The binder, an 87-residue helical miniprotein, covered a patch of beta strands and neighbouring loops on a beta-lactamase-inhibitor-like PepSY-like domain-containing protein from Larkinella. All structures and outcomes here were computed, with each change judged from a predicted interface and nothing measured.

Target sequence: MKSTSMVYRLWSIVSVFILATASFNCQDKAGADLIYESSSAGVATGAFSGFKSTFPNAQSVTWTNFRERIWEARFTESAVSKVAVFRTTGALIDQGLLMTQTNLPETARTYLSTQYPGSKIQTVLSGGANGGFRVILIDSTGSRIWWAQFETSGQFRSILEL

Starting binder: SIEEEIEDLRILWFAAFGRADEEIHRRFGEIYEKYSRLMTIDELFDGIEEFLEAYRERGRSMSDEELFRELDRFLEEYARRVRAAAQ

Computed backbone of the complex, before any changes:
């Protein structure tokens, strides 16, 4: 475990200090755990190695870390925009076509705006392991992250909080 | 931590089958309790990943209850393979 642990621990301790909100202390670590990067520098070695093995001809790769457990790569392969998600250890979790919010069916967008108001759509992935659409959402403070699954029609199927 | 490992397994299950029921966390807790005595955590993850790949297609039509029964059966055999290979 590398160079950031001391600062990270002190920050976590400060977060716990807010006692009045202890009853809601499903406290996120958005400021500490969400790392947005535009290059391969700082990507976990396993995730980078898994990516290079799986997509050796990928171009224009950018990376995002979620919760220091999951790495998302957005890239181009043969002029197609793609997204892949890896464990820190390098295992491929899912992959698909990188889509925009407007490609997500209206029924799915409406579901998200009503059930998760104020959330930002971070990623729309089409054609993953379960077909349909997968959507990563981040709340307005960046403190909660969800991974939602929709059918191709836009009907909601299930959701996991990361 | 054990809780972090179980959360990683829930993520893998969601990725494979598109389901994230709270019961899945409990069931993985049971799997961990049973198999942590028989193999390392890395070996357990490897076994579970192998299972998920084998069930990628047909598992989409199975209930989580059915899938966890099959996972348990698979891991019993997997544990035997791991122990045999270690000797």
């Amino acid at each position: 475990m590398k160079s950031t642990s001391m600062v990270y621990r002190l920050w976590s301790i400060v977060s716990v200090f807010i006692l009045a909100t202890a009853s809601f202390n499903c406290q996120d670590k958005a400021g500490a755990d969400l790392i947005y990067e535009s290059s391969s520098a700082g990507v976990a070695t396993g995730a980078f190695s898994g990516f290079k093995s799986t997509f050796p001809n990928a171009q224009s790769v950018t990376w995002t870390n979620f919760r220091e457990r999951i790495w998302e790569a957005r890239f181009t392969e043969s002029a197609v925009s793609k997204v892949a998600v890896f464990r820190t250890t390098g295992a491929l979790i899912d992959q698909g076509l990188l889509m925009t919010q407007t490609n997500l069916p209206e029924t799915a967008r409406t579901y998200l705006s009503t059930q998760y108001p104020g959330s930002k759509i971070q990623t729309v992935l089409s054609g993953g392991a379960n077909g349909g659409f997968r959507v990563i959402l981040i709340d307005s403070t960046g403190s909660r992250i969800w991974w939602a699954q929709f059918e191709t029609s836009g009907q909601f199927r299930s959701i996991l909080e990361l | 931590s054990i809780e972090e490992e179980i959360e990683d397994l829930r993520i893998l299950w969601f990725a494979a089958f598109g389901r994230a029921d709270e019961e899945i966390h409990r069931r993985f807790g049971e799997i961990y309790e049973k198999y942590s005595r028989l193999m390392t955590i890395d070996e357990l993850f490897d076994g579970i990943e192998e299972f998920l790949e084998a069930y990628r297609e047909r598992g989409r039509s199975m209930s989580d209850e059915e899938l966890f029964r099959e996972l348990d059966r698979f891991l019993e055999e997997y544990a035997r393979r791991v122990r045999a290979a270690a000797q």

In this first baseline, the binder's helix 1 laid Ile11, Phe14 and Ala15 against a largely nonpolar area formed by the target's Ile93, Trp147 and Leu160. The binder's Asp8 and, from helix 3, Glu49 paired with target arginines.

With D8S, computed binding went down. Asp8 had formed salt bridges with the target's Arg69 and Arg87, whereas serine kept only a hydrogen bond and packing with Arg87. A neutral hydroxyl was probably a poor substitute for a carboxylate between positive charges.

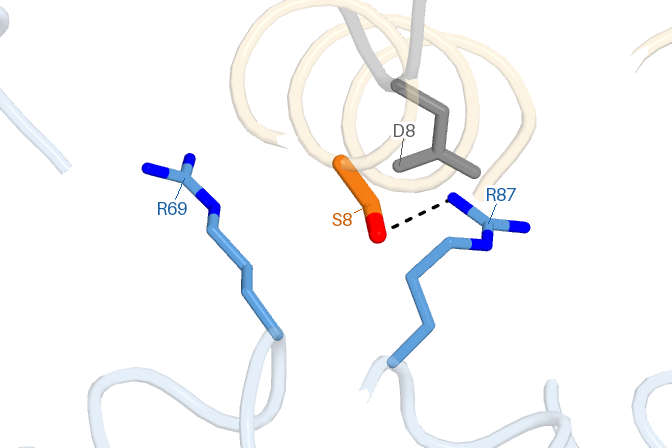
D8S beside the target's Arg69 and Arg87, with the old side chain in gray, the new one in orange and target residues in blue. The close-ups each come from a single predicted structure, whose polar contacts are dashed; the text goes by what most predictions agree on, which may be fewer bonds.

E4D left predicted binding essentially unchanged. In helix 1, Glu4 had only grazed the target's Arg69, and the shorter aspartate formed a salt bridge with it. The added ion pair brought no evident benefit, and the baseline stayed.

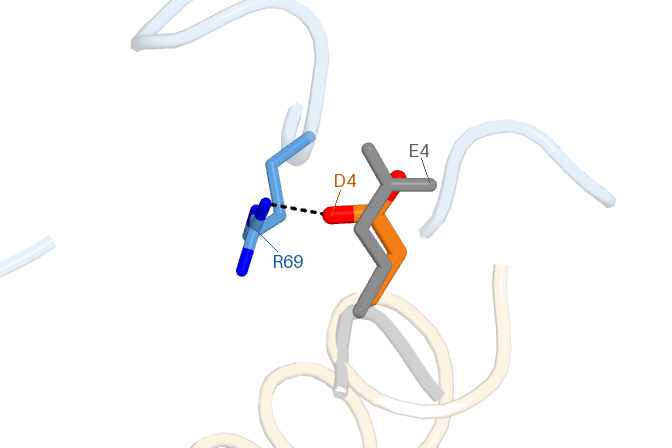
E4D with the target's Arg69.

E5D+F45A performed about as well as the baseline in silico and was not kept. Binder position 5 had no lasting target contact with either acid. Alanine removed the helix 3 ring that had rested on the target's Arg87, while the binder's Ile11 gained contact with Arg69. That ring seemed dispensable, at least in this combination.

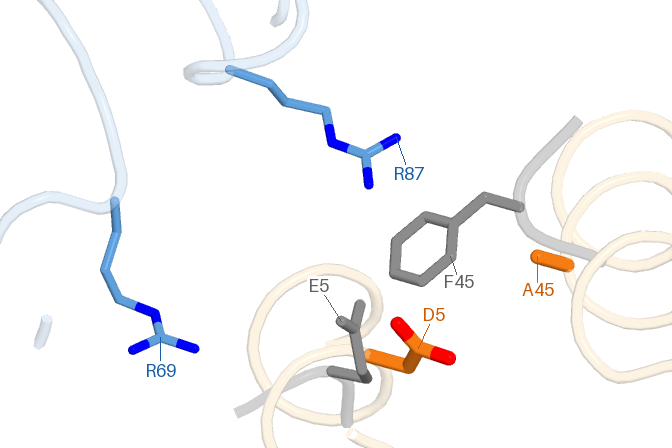
E5D+F45A with the target's Arg69 and Arg87.

A15D+E49Y+R60K came out far behind in the prediction. The model could not place this binder reliably, so only the old contacts offered clues. Ala15 had nestled against the target's Ile93 and Trp147, Glu49 had paired with Arg87, and Arg60 had hydrogen-bonded to the backbone of Ala129. Forcing a charge against nonpolar groups at position 15 was a plausible cause, but the changes could not be separated.

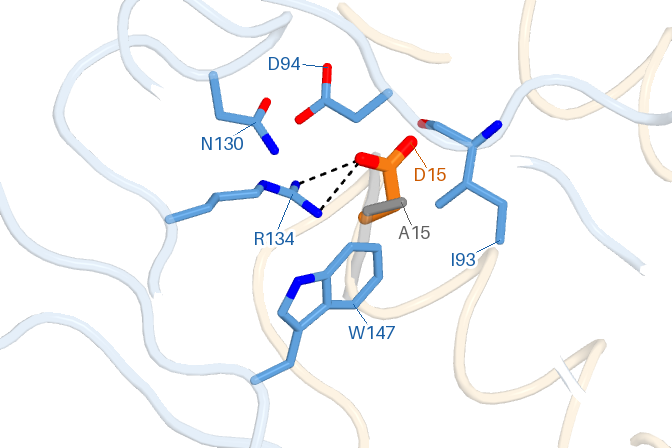
A15D among the target's Ile93, Asn130, Arg134 and Trp147.

R10K improved predicted binding and became the baseline. Arg10 in helix 1 had scarcely reached the target's Leu160, but lysine lay against it. Next door, the binder's Ile11 traded contact with Ile93 for contact with Arg69. Lysine kept the positive charge, and its slimmer, flexible chain may have fitted the leucine better.

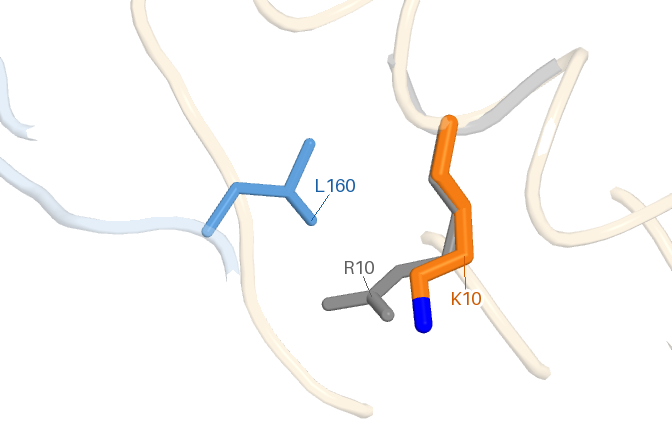
R10K beside the target's Leu160, with the old binder laid onto the new pose.

A20H+D42E+R56A outperformed that baseline in silico and replaced it. In the loop after helix 1, histidine retained alanine's contact with the target's Leu160 and added a backbone hydrogen bond to Ser158, while the binder's Gly18 lost its own bond to that serine. Positions 42 and 56 in helix 3 made no persistent target contact before or after. His20 was thus the likeliest contributor, although it was never tested alone.

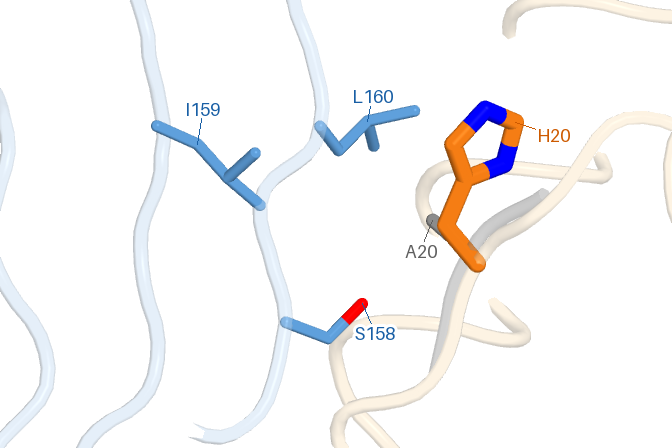
A20H with the target's Ser158, Ile159 and Leu160, the old binder superimposed on the new pose.

Computed binding went up with E7L+E50R, which was carried forward. Leucine in helix 1 lay against the target's Arg69, as glutamate had, while position 50 in helix 3 had no stable contact in either form. The binder shifted, and its Arg60 settled against the target's Ala129. Leucine may have suited the hydrocarbon stem of Arg69, but the contacts did not establish which change mattered.

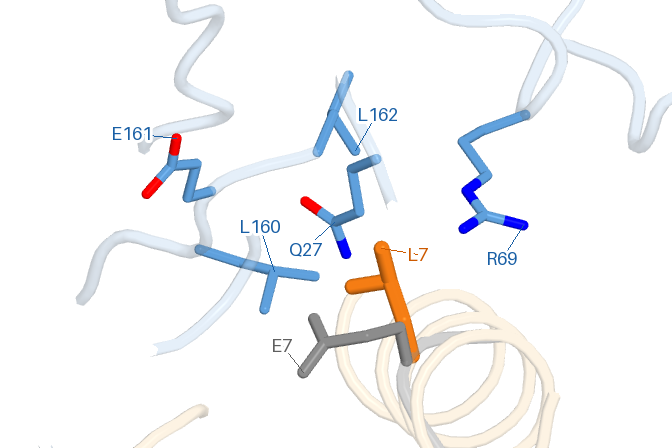
E7L near the target's Arg69, Leu160 and Leu162, with the old binder laid onto the new pose.

E49H underperformed in silico. Glu49's salt bridge to the target's Arg87 disappeared, the histidine merely brushed Ala91 and Leu92, and the binder moved. Since histidine is mostly neutral, the loss of charge pairing was the likely explanation.

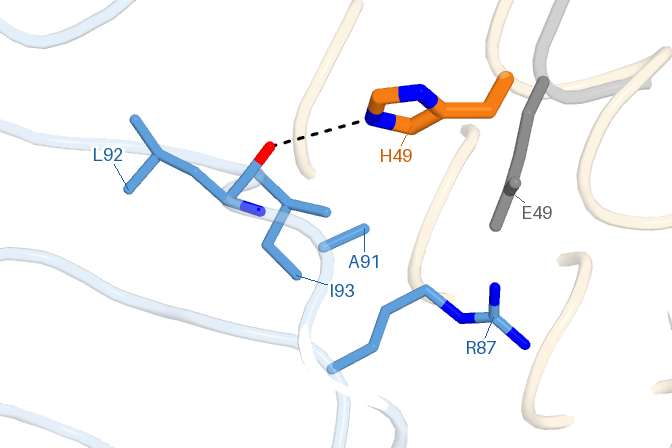
E49H near the target's Arg87, Ala91 and Leu92.

G18T+E33P sharply reduced predicted binding and left no dependable model of the complex. Gly18, in the loop after helix 1, had lightly touched the target's Asn130, Arg134, Gln149, Arg157 and Ser158, where a branched threonine might not fit. Glu33 had no regular target contact, but proline could have disrupted helix 2. Either change might have been responsible.

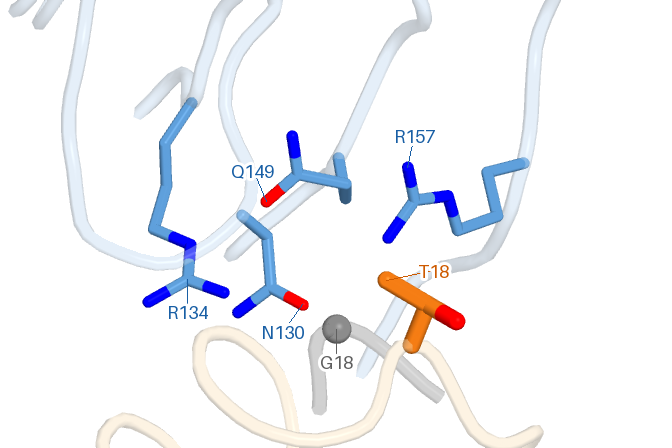
G18T near the target's Asn130, Arg134, Gln149 and Arg157, with the variant laid onto the earlier pose.

F14Y came out behind in the prediction. Phe14 had sat among the target's Arg134, Trp147 to Gln149, and Ser158 to Leu160. Tyrosine kept much of this packing, though not with Ala148 or Gln149, and added hydrogen bonds to the backbone of Trp147, Gln149 and Ser158. The binder's backbone bond to Ser158 also passed from His20 to Gly18. The new bonds perhaps failed to repay the cost of burying a hydroxyl in a snug site.

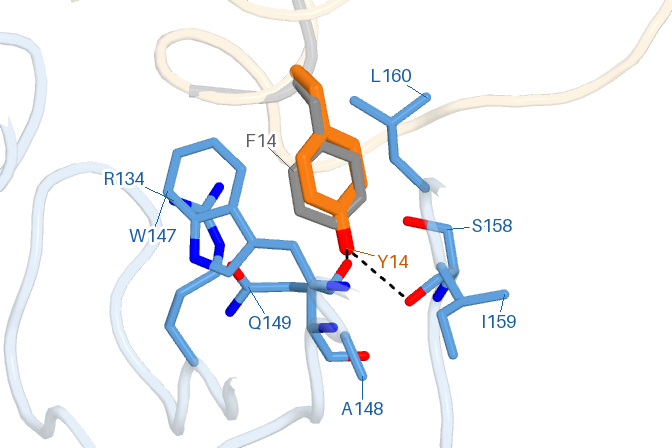
F14Y among the target's Arg134, Trp147, Gln149, Ser158 and Leu160.

R60Q made little difference to computed binding and was not adopted. Arg60 had reached from helix 3 to the target's Ala129 and Asn130, hydrogen-bonding to the Ala129 backbone. Glutamine bonded to Asn130 instead, and the binder's Gly18 replaced Ala15 in a backbone bond to that asparagine. This target loop apparently accepted either polar partner.

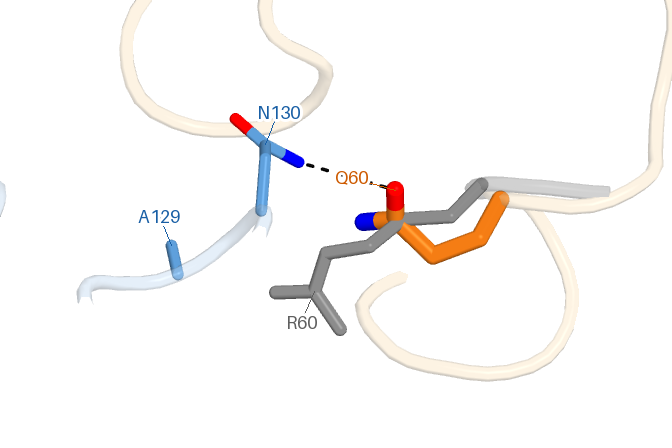
R60Q with the target's Ala129 and Asn130.

I11V+L12E+I41M was expected to hurt binding severely. Ile11 had pressed against the target's Arg69 and Leu162, which the smaller valine only skimmed. Glu12 kept leucine's contact with the target's Arg87 and added a salt bridge, while position 41 stayed off the interface. The binder shifted, and its Phe45 left Arg87. Weaker nonpolar packing along helix 1 may have outweighed the new ion pair.

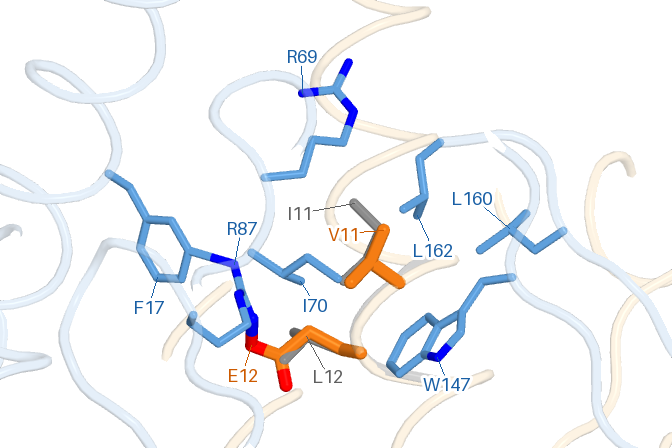
I11V+L12E near the target's Arg69, Arg87, Trp147 and Leu162, with the old binder laid onto the new pose.

Computed binding fell steeply with E4F+E5Y+H25Y. Phe4 touched the target's Arg69, as Glu4 did in this baseline, and neither position 5 nor position 25 in helix 2 held a target contact before or after. In the shifted complex, the binder's Lys10 left Leu160 and its Phe14 lost hold of Arg134. New contacts from Asp8 to Arg87, Ile11 to Leu160 and Phe14 to Gln149 evidently did not compensate. The contacts did not reveal why the binder moved.

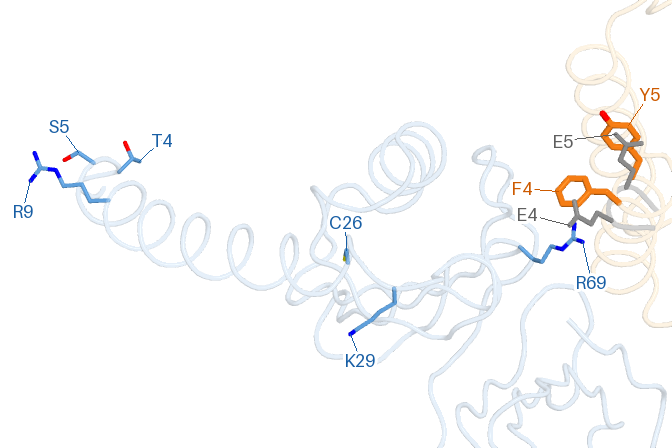
E4F+E5Y with nearby target residues, including Cys26, Lys29 and Arg69.

K10H+L12N fell far behind the baseline in silico. Histidine made only glancing contact with the target's Leu160, where lysine had packed, and asparagine still met Arg87. The binder shifted, losing Phe17's backbone hydrogen bond to Arg157 and Phe45's contact with Arg87. Both new side chains offered less hydrocarbon surface, which may have loosened the seating of helix 1.

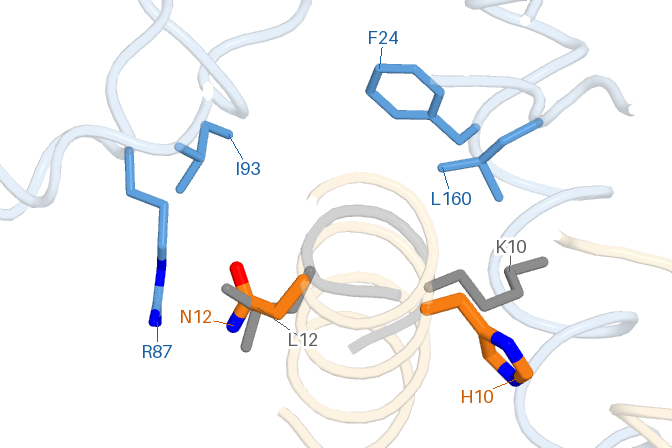
K10H+L12N near the target's Arg87, Ile93 and Leu160.

With E4Y+K10R+A15R, predicted binding was greatly reduced, and no trustworthy arrangement emerged. The variant replaced Glu4 beside the target's Arg69, reversed the favorable lysine change at Leu160, and put a long, charged side chain where Ala15 had met Ile93 and Trp147. Crowding at position 15 was plausible but was not isolated.

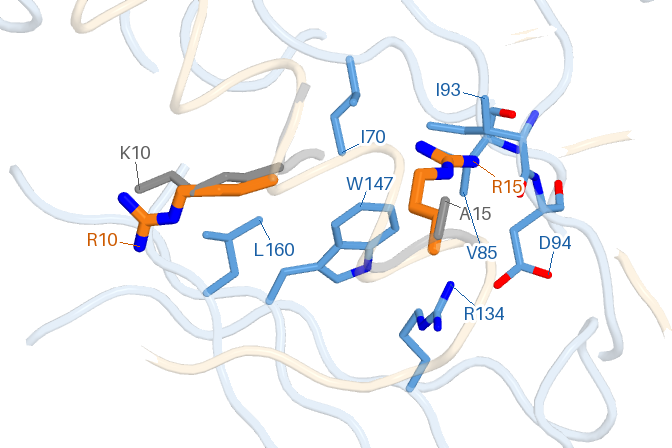
K10R+A15R near the target's Ile93, Arg134, Trp147 and Leu160, with the variant laid onto the earlier pose.

The best design therefore carried E7L+R10K+A20H+D42E+E50R+R56A. It came out far ahead of the starting binder in the prediction, with a confidently modelled interface.

Final binder: SIEEEILDLKILWFAAFGRHDEEIHRRFGEIYEKYSRLMTIEELFDGIERFLEAYAERGRSMSDEELFRELDRFLEEYARRVRAAAQ

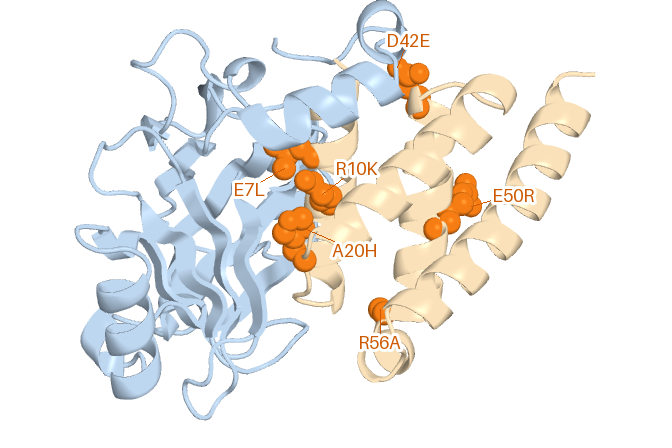
The final complex, with the target in pale blue, the binder in pale orange and side chains that differ from the start as orange spheres.

Overall, the predictions favored an interface carried by helix 1, with phenylalanine at binder position 14 beside the target's Trp147, lysine at 10 against Leu160, and acids at 8 and 49 facing Arg69 and Arg87. Less directly, variants with several changes supported Leu7, Ile11 and Leu12 for packing, His20 beside Leu160, and small residues at 15 and 18. Binder positions 45 and 60 appeared more tolerant. The predictions argued against removing the acids at 8 and 49 or adding a hydroxyl at 14 and, more tentatively, against charge at 15, proline in helix 2, or trading close nonpolar packing for extra polar contacts.